# Designing a minibinder against a bacterial four-helix bundle

The target is a bacterial protein, or possibly one domain of it, that folds into a bundle of four helices. The binding site lies mostly on helices, with some loop residues, and mixes hydrophobic and charged side chains. The binder is a 94-residue helical miniprotein. All structures here are computer models, and every effect on binding is predicted from them rather than measured.

Target sequence: MSIQSYRELDAWKLGMELAEACYRLSQTFPTEHRYELTSQVRRAALSVPSNVAEGYGRRNRGEYLQFLGIARGSLRELETCLILAQRIEIGKGADEVLEKCDRVGRVLYGLEKSLTRSGT

Starting binder, the first working design: SIEEKKESMKIMVVLIADLVDDPDNDAQAVRKKLLTLLFFLPLVKEEGVDDEELKKMIKEVYEKLEKQVNEFLEKNPDNEQVKELFEQVKEALQ

This is the structural model for those sequences.
Amino acid sequence: MSIQSYRELDAWKLGMELAEACYRLSQTFPTEHRYELTSQVRRAALSVPSNVAEGYGRRNRGEYLQFLGIARGSLRELETCLILAQRIEIGKGADEVLEKCDRVGRVLYGLEKSLTRSGT
Amino acid sequence: SIEEKKESMKIMVVLIADLVDDPDNDAQAVRKKLLTLLFFLPLVKEEGVDDEELKKMIKEVYEKLEKQVNEFLEKNPDNEQVKELFEQVKEALQ
């Protein structure tokens, strides 16, 4: 098992923990916002770990990096949705979830950097 | 606590079930669903969660995905990547 396998597992686990936190937060959204914002938050959150898993399944490092980029894009989309929830005052606890987004972002960055250097 | 881990795993299965319920069933969609479940299953064993409701929820997600994989392979009998991933998921469930 390589050092990349441990980092990949950590990125996936943290991404799933973020998705769980987003699920719990979205359950508190008022009914009139539930279909639009809830769906966007849950979908963006799950896209993070699922693209980490997809990238892991690729043998090509360039393809792996591509899917990690998609995961990072999903993370940015999620952050935007959470900020919107705060601005319309329905996202109690969103600060804690945004902190998890930052942590996942740092782990994704570290993984991407390690993959960029391993080819040299 | 163990009870918090059980609840967390159940929420994760709900989220994975939502992914599996996505109507996209092309090769990339099927791969993503299989890989997500393949990453999840060892986590359940690693965390030491032994819960009958969780096992039932996982089985239900697997059965839905199995139907999608079988339908996909009927139309795409030469897709070795999906076959290989499906065998790995079956092995991880044991």

## M12F + K32M + L35M

Binder M12 rests on target M16, while in the binder's second helix K32 meets target S50 and L35 covers target A53 and G57. How does M12F + K32M + L35M fare?

It underperforms badly in silico. The binder shifts, gaining contacts with target R42, but its F39 and F40 both leave target W12. Losing that aromatic packing probably outweighs the gains.

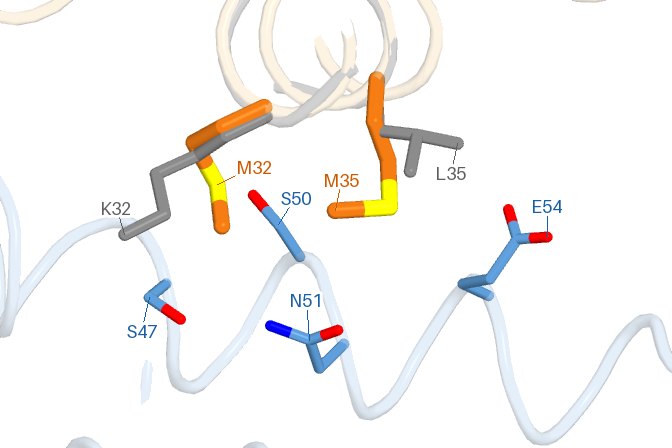
L35M and K32M near target S47, S50, N51 and E54, with the old binder overlaid on the new pose (old side chains gray, new ones orange, target residues blue). Only one of the repeated predictions is pictured each time, with dashes for its possible hydrogen bonds; the discussion ignores those that don't recur across predictions.

## K32M

What does K32M do alone, removing the charge from the side chain beside target S50?

This mutant is predicted to destabilize the complex severely. No reliable binding pose emerges, so there are no contacts to explain why.

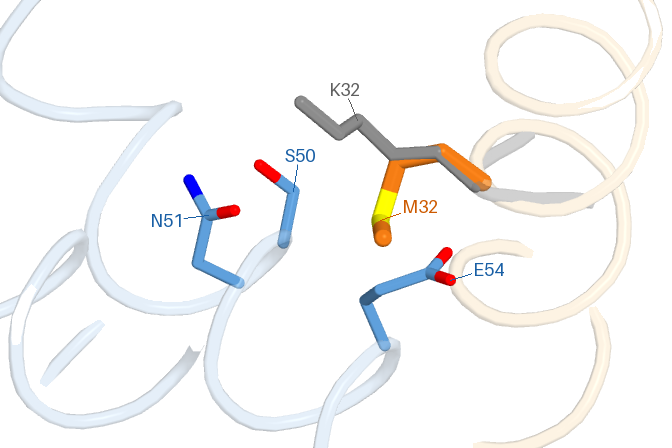
K32M overlaid on the earlier pose, near target S50, N51 and E54.

## E7R + L15D + L19H

In the binder's first helix, E7 grazes target R24, L15 nestles among target A19, Y23 and L46, and L19 also meets L46. What follows from E7R + L15D + L19H?

The mutant falls far behind in silico and finds no dependable pose. Charged or polar groups would be costly to bury on this hydrophobic patch, a plausible cause, though the substitutions are not separated.

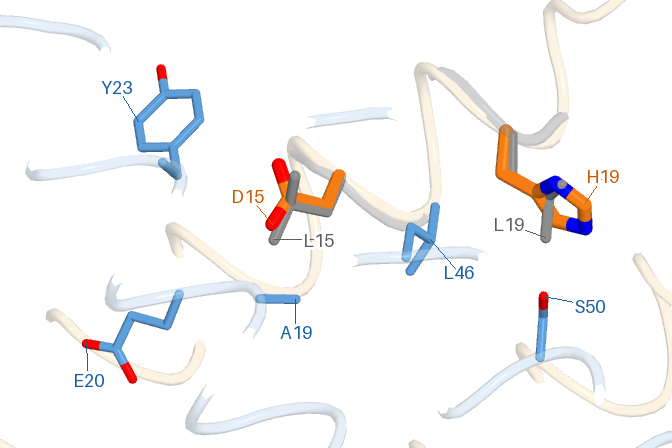
L15D and L19H overlaid on the earlier pose, near target A19, Y23 and L46.

## E46K

Binder E46 forms a salt bridge with target K13. What happens when E46K reverses its charge?

Predicted stability is essentially unchanged, and the working design stays. The lysine makes no lasting target contact, suggesting that the bridge contributes little, as is common for ion pairs exposed to water.

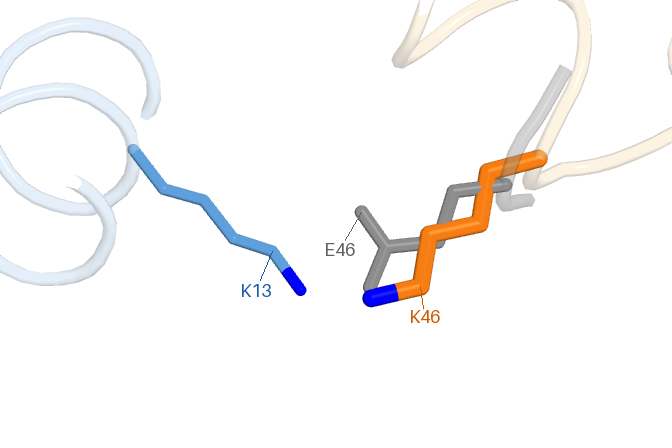
E46K beside target K13.

## M12F + K59E + Y62F

Binder M12 touches target M16, whereas K59 and Y62, in the third helix, have no regular target contact. How does M12F + K59E + Y62F compare?

It underperforms the working design in silico. The phenylalanine at 12 keeps target M16 and adds E20, and the other two stay off the interface, so the contacts do not account for the decline.

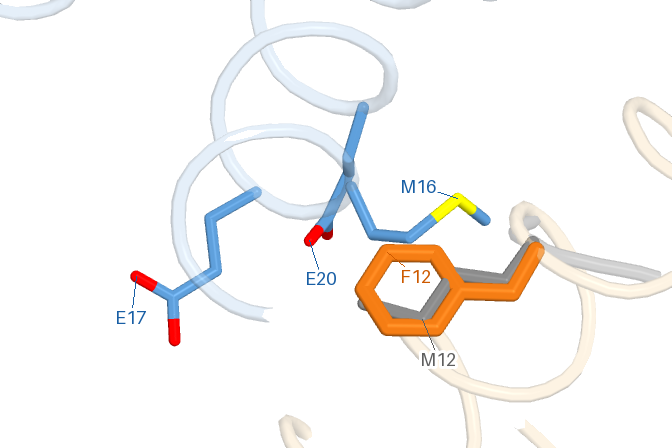
M12F near target M16, E17 and E20.

## R31E + L35F + F40L

Binder R31 pairs with target E54 but sits near the like-charged R58. Binder L35 covers target A53 and G57, and F40 leans on target W12. What is the effect of R31E + L35F + F40L?

The combination is predicted to destabilize the complex. The glutamate merely swaps one conflict for another, pairing with target R58 while approaching E54. Binder F35 adds contact with E54, and L40 still reaches W12, though perhaps less fully than a ring does.

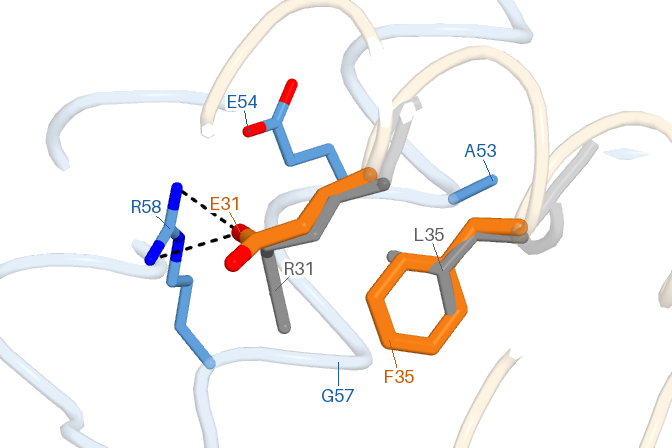
L35F and R31E near target A53, E54, G57 and R58.

## K32M + L35M + P42V

Binder K32 lies against target S50 and L35 against target A53 and G57, while P42 has no consistent partner. Where does K32M + L35M + P42V lead?

This mutant outperforms the start in silico and becomes the working design. Binder M32 keeps S50 and gains a backbone hydrogen bond to target E54, which M35 also touches. Binder V42 meets target I3, and L38 reaches target M1. Replacing proline may regularize the second helix and help it engage the target's N-terminus. Since K32M fares so poorly alone, context evidently matters.

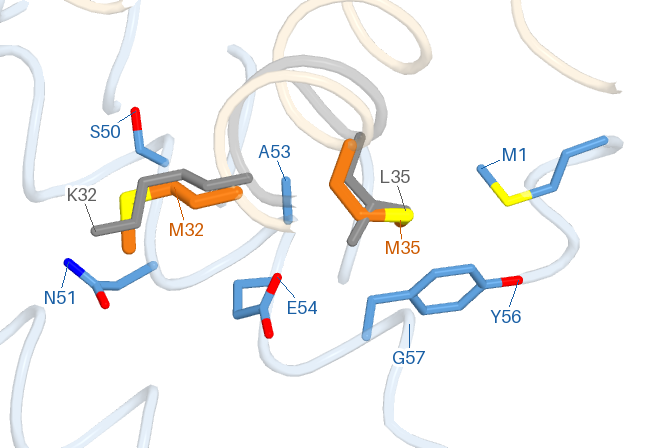
L35M and K32M near target S50, A53, E54 and G57.

## M32T

Binder M32 contacts target S50, and its backbone bonds to target E54. What does the smaller, polar side chain of M32T change?

In silico the two are about level, so methionine stays. Threonine preserves both interactions and adds another hydrogen bond to E54, which may only repay the cost of stripping water from the polar groups.

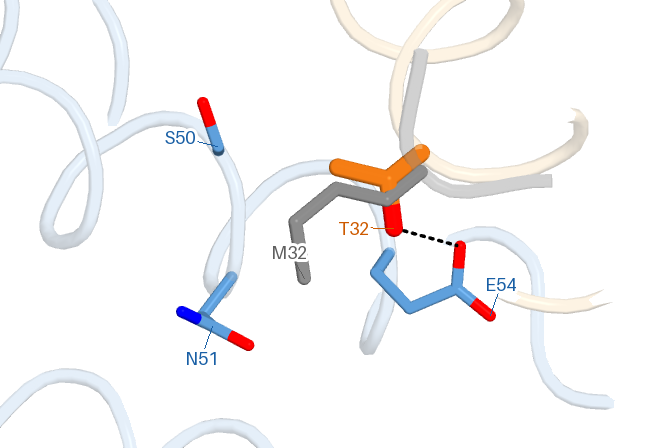
M32T near target S50, N51 and E54.

## M35I + F39V + V42I

Binder M35 spans target A53, E54 and G57, F39 sits among target M1, I3, W12, A53 and Y56, and V42 touches target I3. How does M35I + F39V + V42I perform?

A large destabilization is predicted. Binder V39 retains only W12, I35 trades G57 for M1, and I42 still meets I3. The likeliest cause is that valine cannot fill the space the ring occupies.

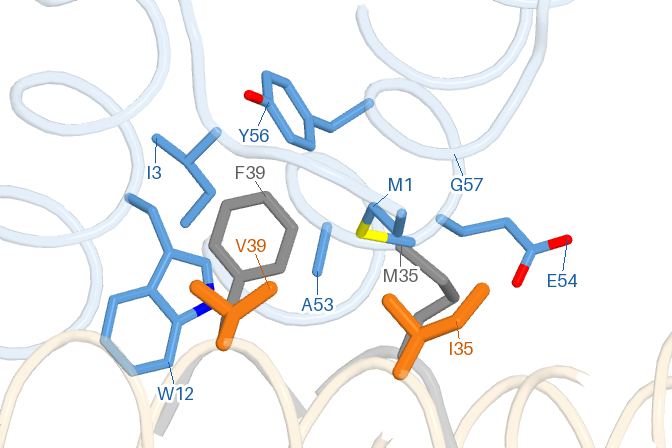
F39V and M35I near target I3, W12, A53 and Y56.

## L15I

Binder L15 fits among target A19, Y23 and L46. What comes of L15I, which moves the side chain's branch point?

It is predicted to stabilize the complex and joins the working design. Isoleucine touches the same residues, so the contacts offer no clear explanation, though its shape may fit slightly more snugly.

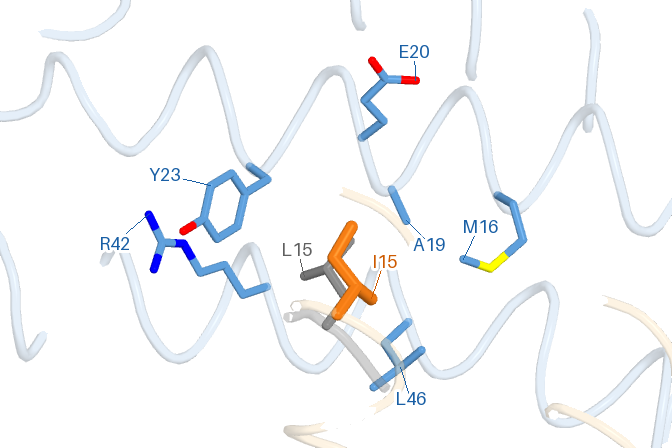
L15I near target A19, Y23 and L46.

## I11G

Binder I11 lies across target E20, Y23 and R24. What happens when I11G removes the side chain?

In silico, the mutant underperforms by a wide margin. Glycine only brushes E20. Binder S8 also loses its hydrogen bond to E20, while M12 and V14 come away from target E17 and Y23. Lost packing and glycine's tendency to loosen helices probably both contribute.

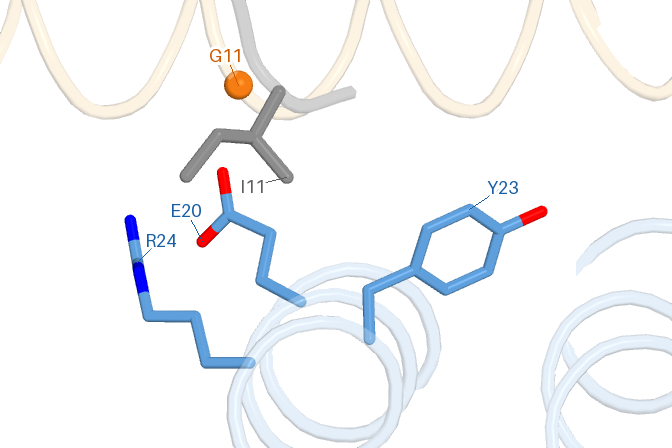
I11G near target E20, Y23 and R24.

## I15W + M32D + M35Y

Binder I15 occupies the patch at target A19, Y23 and L46, M32 meets target S50 and E54, and M35 covers target A53 and G57. What does I15W + M32D + M35Y bring?

The complex is predicted to be strongly destabilized, and no trustworthy pose is found. The large rings may crowd their sites, and the aspartate may repel E54, but none can be singled out.

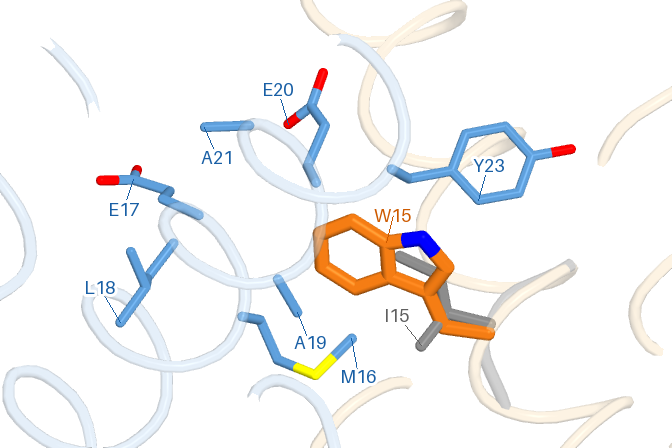
I15W overlaid on the earlier pose, near target M16, A19, E20 and Y23.

## M32Q + F39M + Q88E

Binder M32 touches target S50 and E54, and F39 contacts target I3, E8, L9, W12, A53 and Y56. From the fourth helix, binder Q88 reaches target M1. How does M32Q + F39M + Q88E turn out?

It underperforms in silico. Binder Q32 keeps S50 and the backbone bond, but M39 holds only W12 and A53, and both E88 and L38 lose target M1. A weaker grip on the target's N-terminal region is a reasonable explanation.

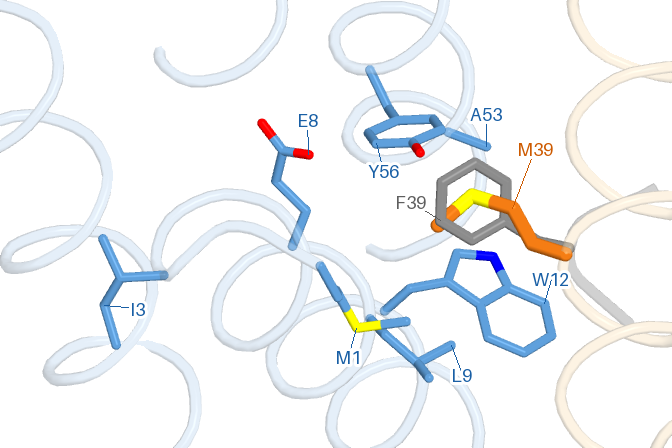
F39M near target I3, L9, W12, A53 and Y56.

## M12F + E46K + Q81D

Binder M12 now rests on target M16 and E17, E46 only skims target Y6 and L9, and Q81 has no stable target contact. What is the result of M12F + E46K + Q81D?

Together they are predicted to stabilize the complex, and all enter the working design. Binder F12 extends to target E20 and L43 gains target L9, although I11 loses target Y23 and R24, and L38 loses target M1. Binder K46 and D81 add no contacts. The ring's wider coverage may help, but M12F also appears in earlier losing mutants, so credit remains uncertain.

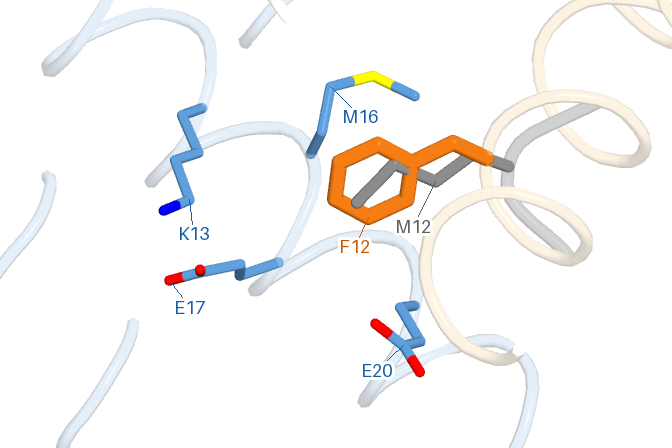
M12F near target K13, M16, E17 and E20.

## V14I + I15L + Y62F

Binder I15 now touches target M16, A19, E20, Y23 and L46, while V14 and Y62 lack persistent target contacts. How does V14I + I15L + Y62F measure up?

It roughly ties in silico and is not adopted. Binder I14 and I11 pick up Y23, but L15 gives up E20 and L46, L19 also leaves L46, and F62 stays off the target. Gains and losses seem to cancel.

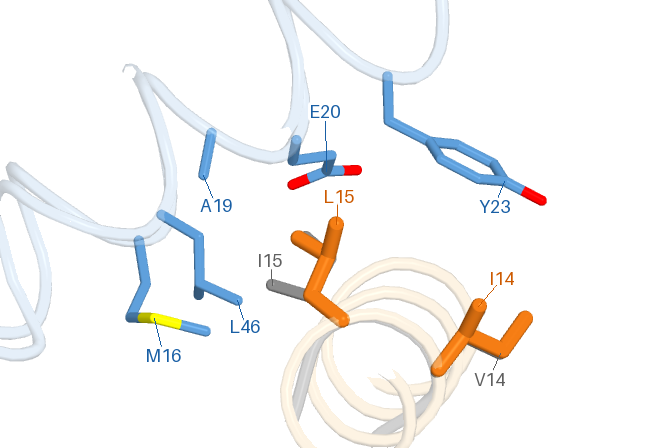
I15L and V14I near target M16, A19, Y23 and L46.

## I11H + F12M + E47Y

Binder I11 leans on target E20, F12 covers target M16, E17 and E20, and E47 forms a salt bridge with target K13. What does I11H + F12M + E47Y do?

The mutant is predicted to destabilize the complex sharply. Histidine hydrogen-bonds to E20, but binder S8 loses its own bond there. Binder M12 keeps only M16, Y47 replaces the salt bridge with packing, and M32 loses side-chain contact with target E54. These losses probably add up.

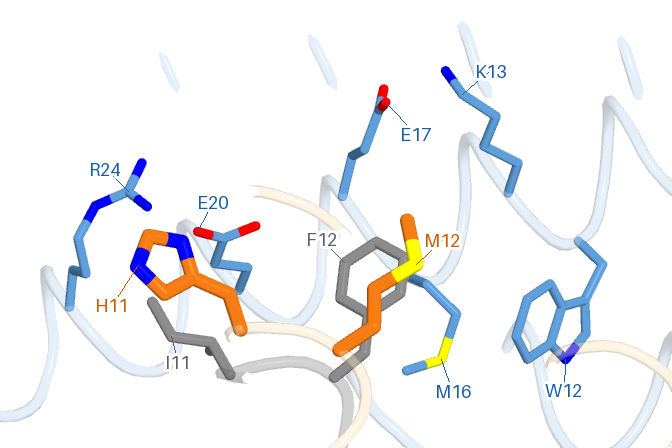
F12M and I11H near target M16, E17, E20 and R24.

## What the target wants

The best design carries M12F + L15I + K32M + L35M + P42V + E46K + Q81D. It far outperforms the start in silico, with a confidently modelled interface.

Final sequence: SIEEKKESMKIFVVIIADLVDDPDNDAQAVRMKLMTLLFFLVLVKKEGVDDEELKKMIKEVYEKLEKQVNEFLEKNPDNEDVKELFEQVKEALQ

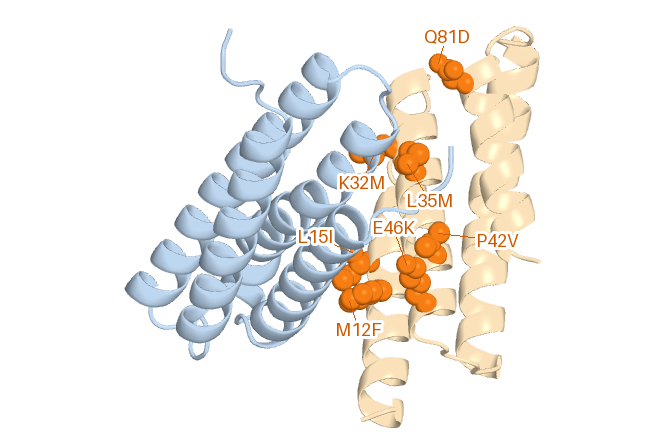
The whole final complex, with the target pale blue, the binder pale orange and the side chains that differ from the start as orange spheres.

The predictions favor hydrophobic packing from the binder's first two helices. On the first, they favor isoleucine at 11 against target E20, isoleucine at 15 on target A19, Y23 and L46, and leucine kept at 19. Phenylalanine at 12 suits target M16, E17 and E20, at least in the final context.

On the second, they favor phenylalanine at 39 among target I3, L9, W12, A53 and Y56, with binder F40 and L43 also on W12. Methionine at 35 over target A53 and G57 and valine at 42 against target I3 succeed as part of a set. Position 32 then accepts methionine or threonine beside target S50 and E54.

Among polar contacts, the best model retains binder S8 with target E20, R31 with target E54 and E47 with target K13, while the charge at binder position 46 seems to matter little. The predictions argue against glycine at 11 and against K32M alone in the starting design. On evidence from combined substitutions, they also discourage charge or great bulk at 15 and giving up the aromatic ring at 39.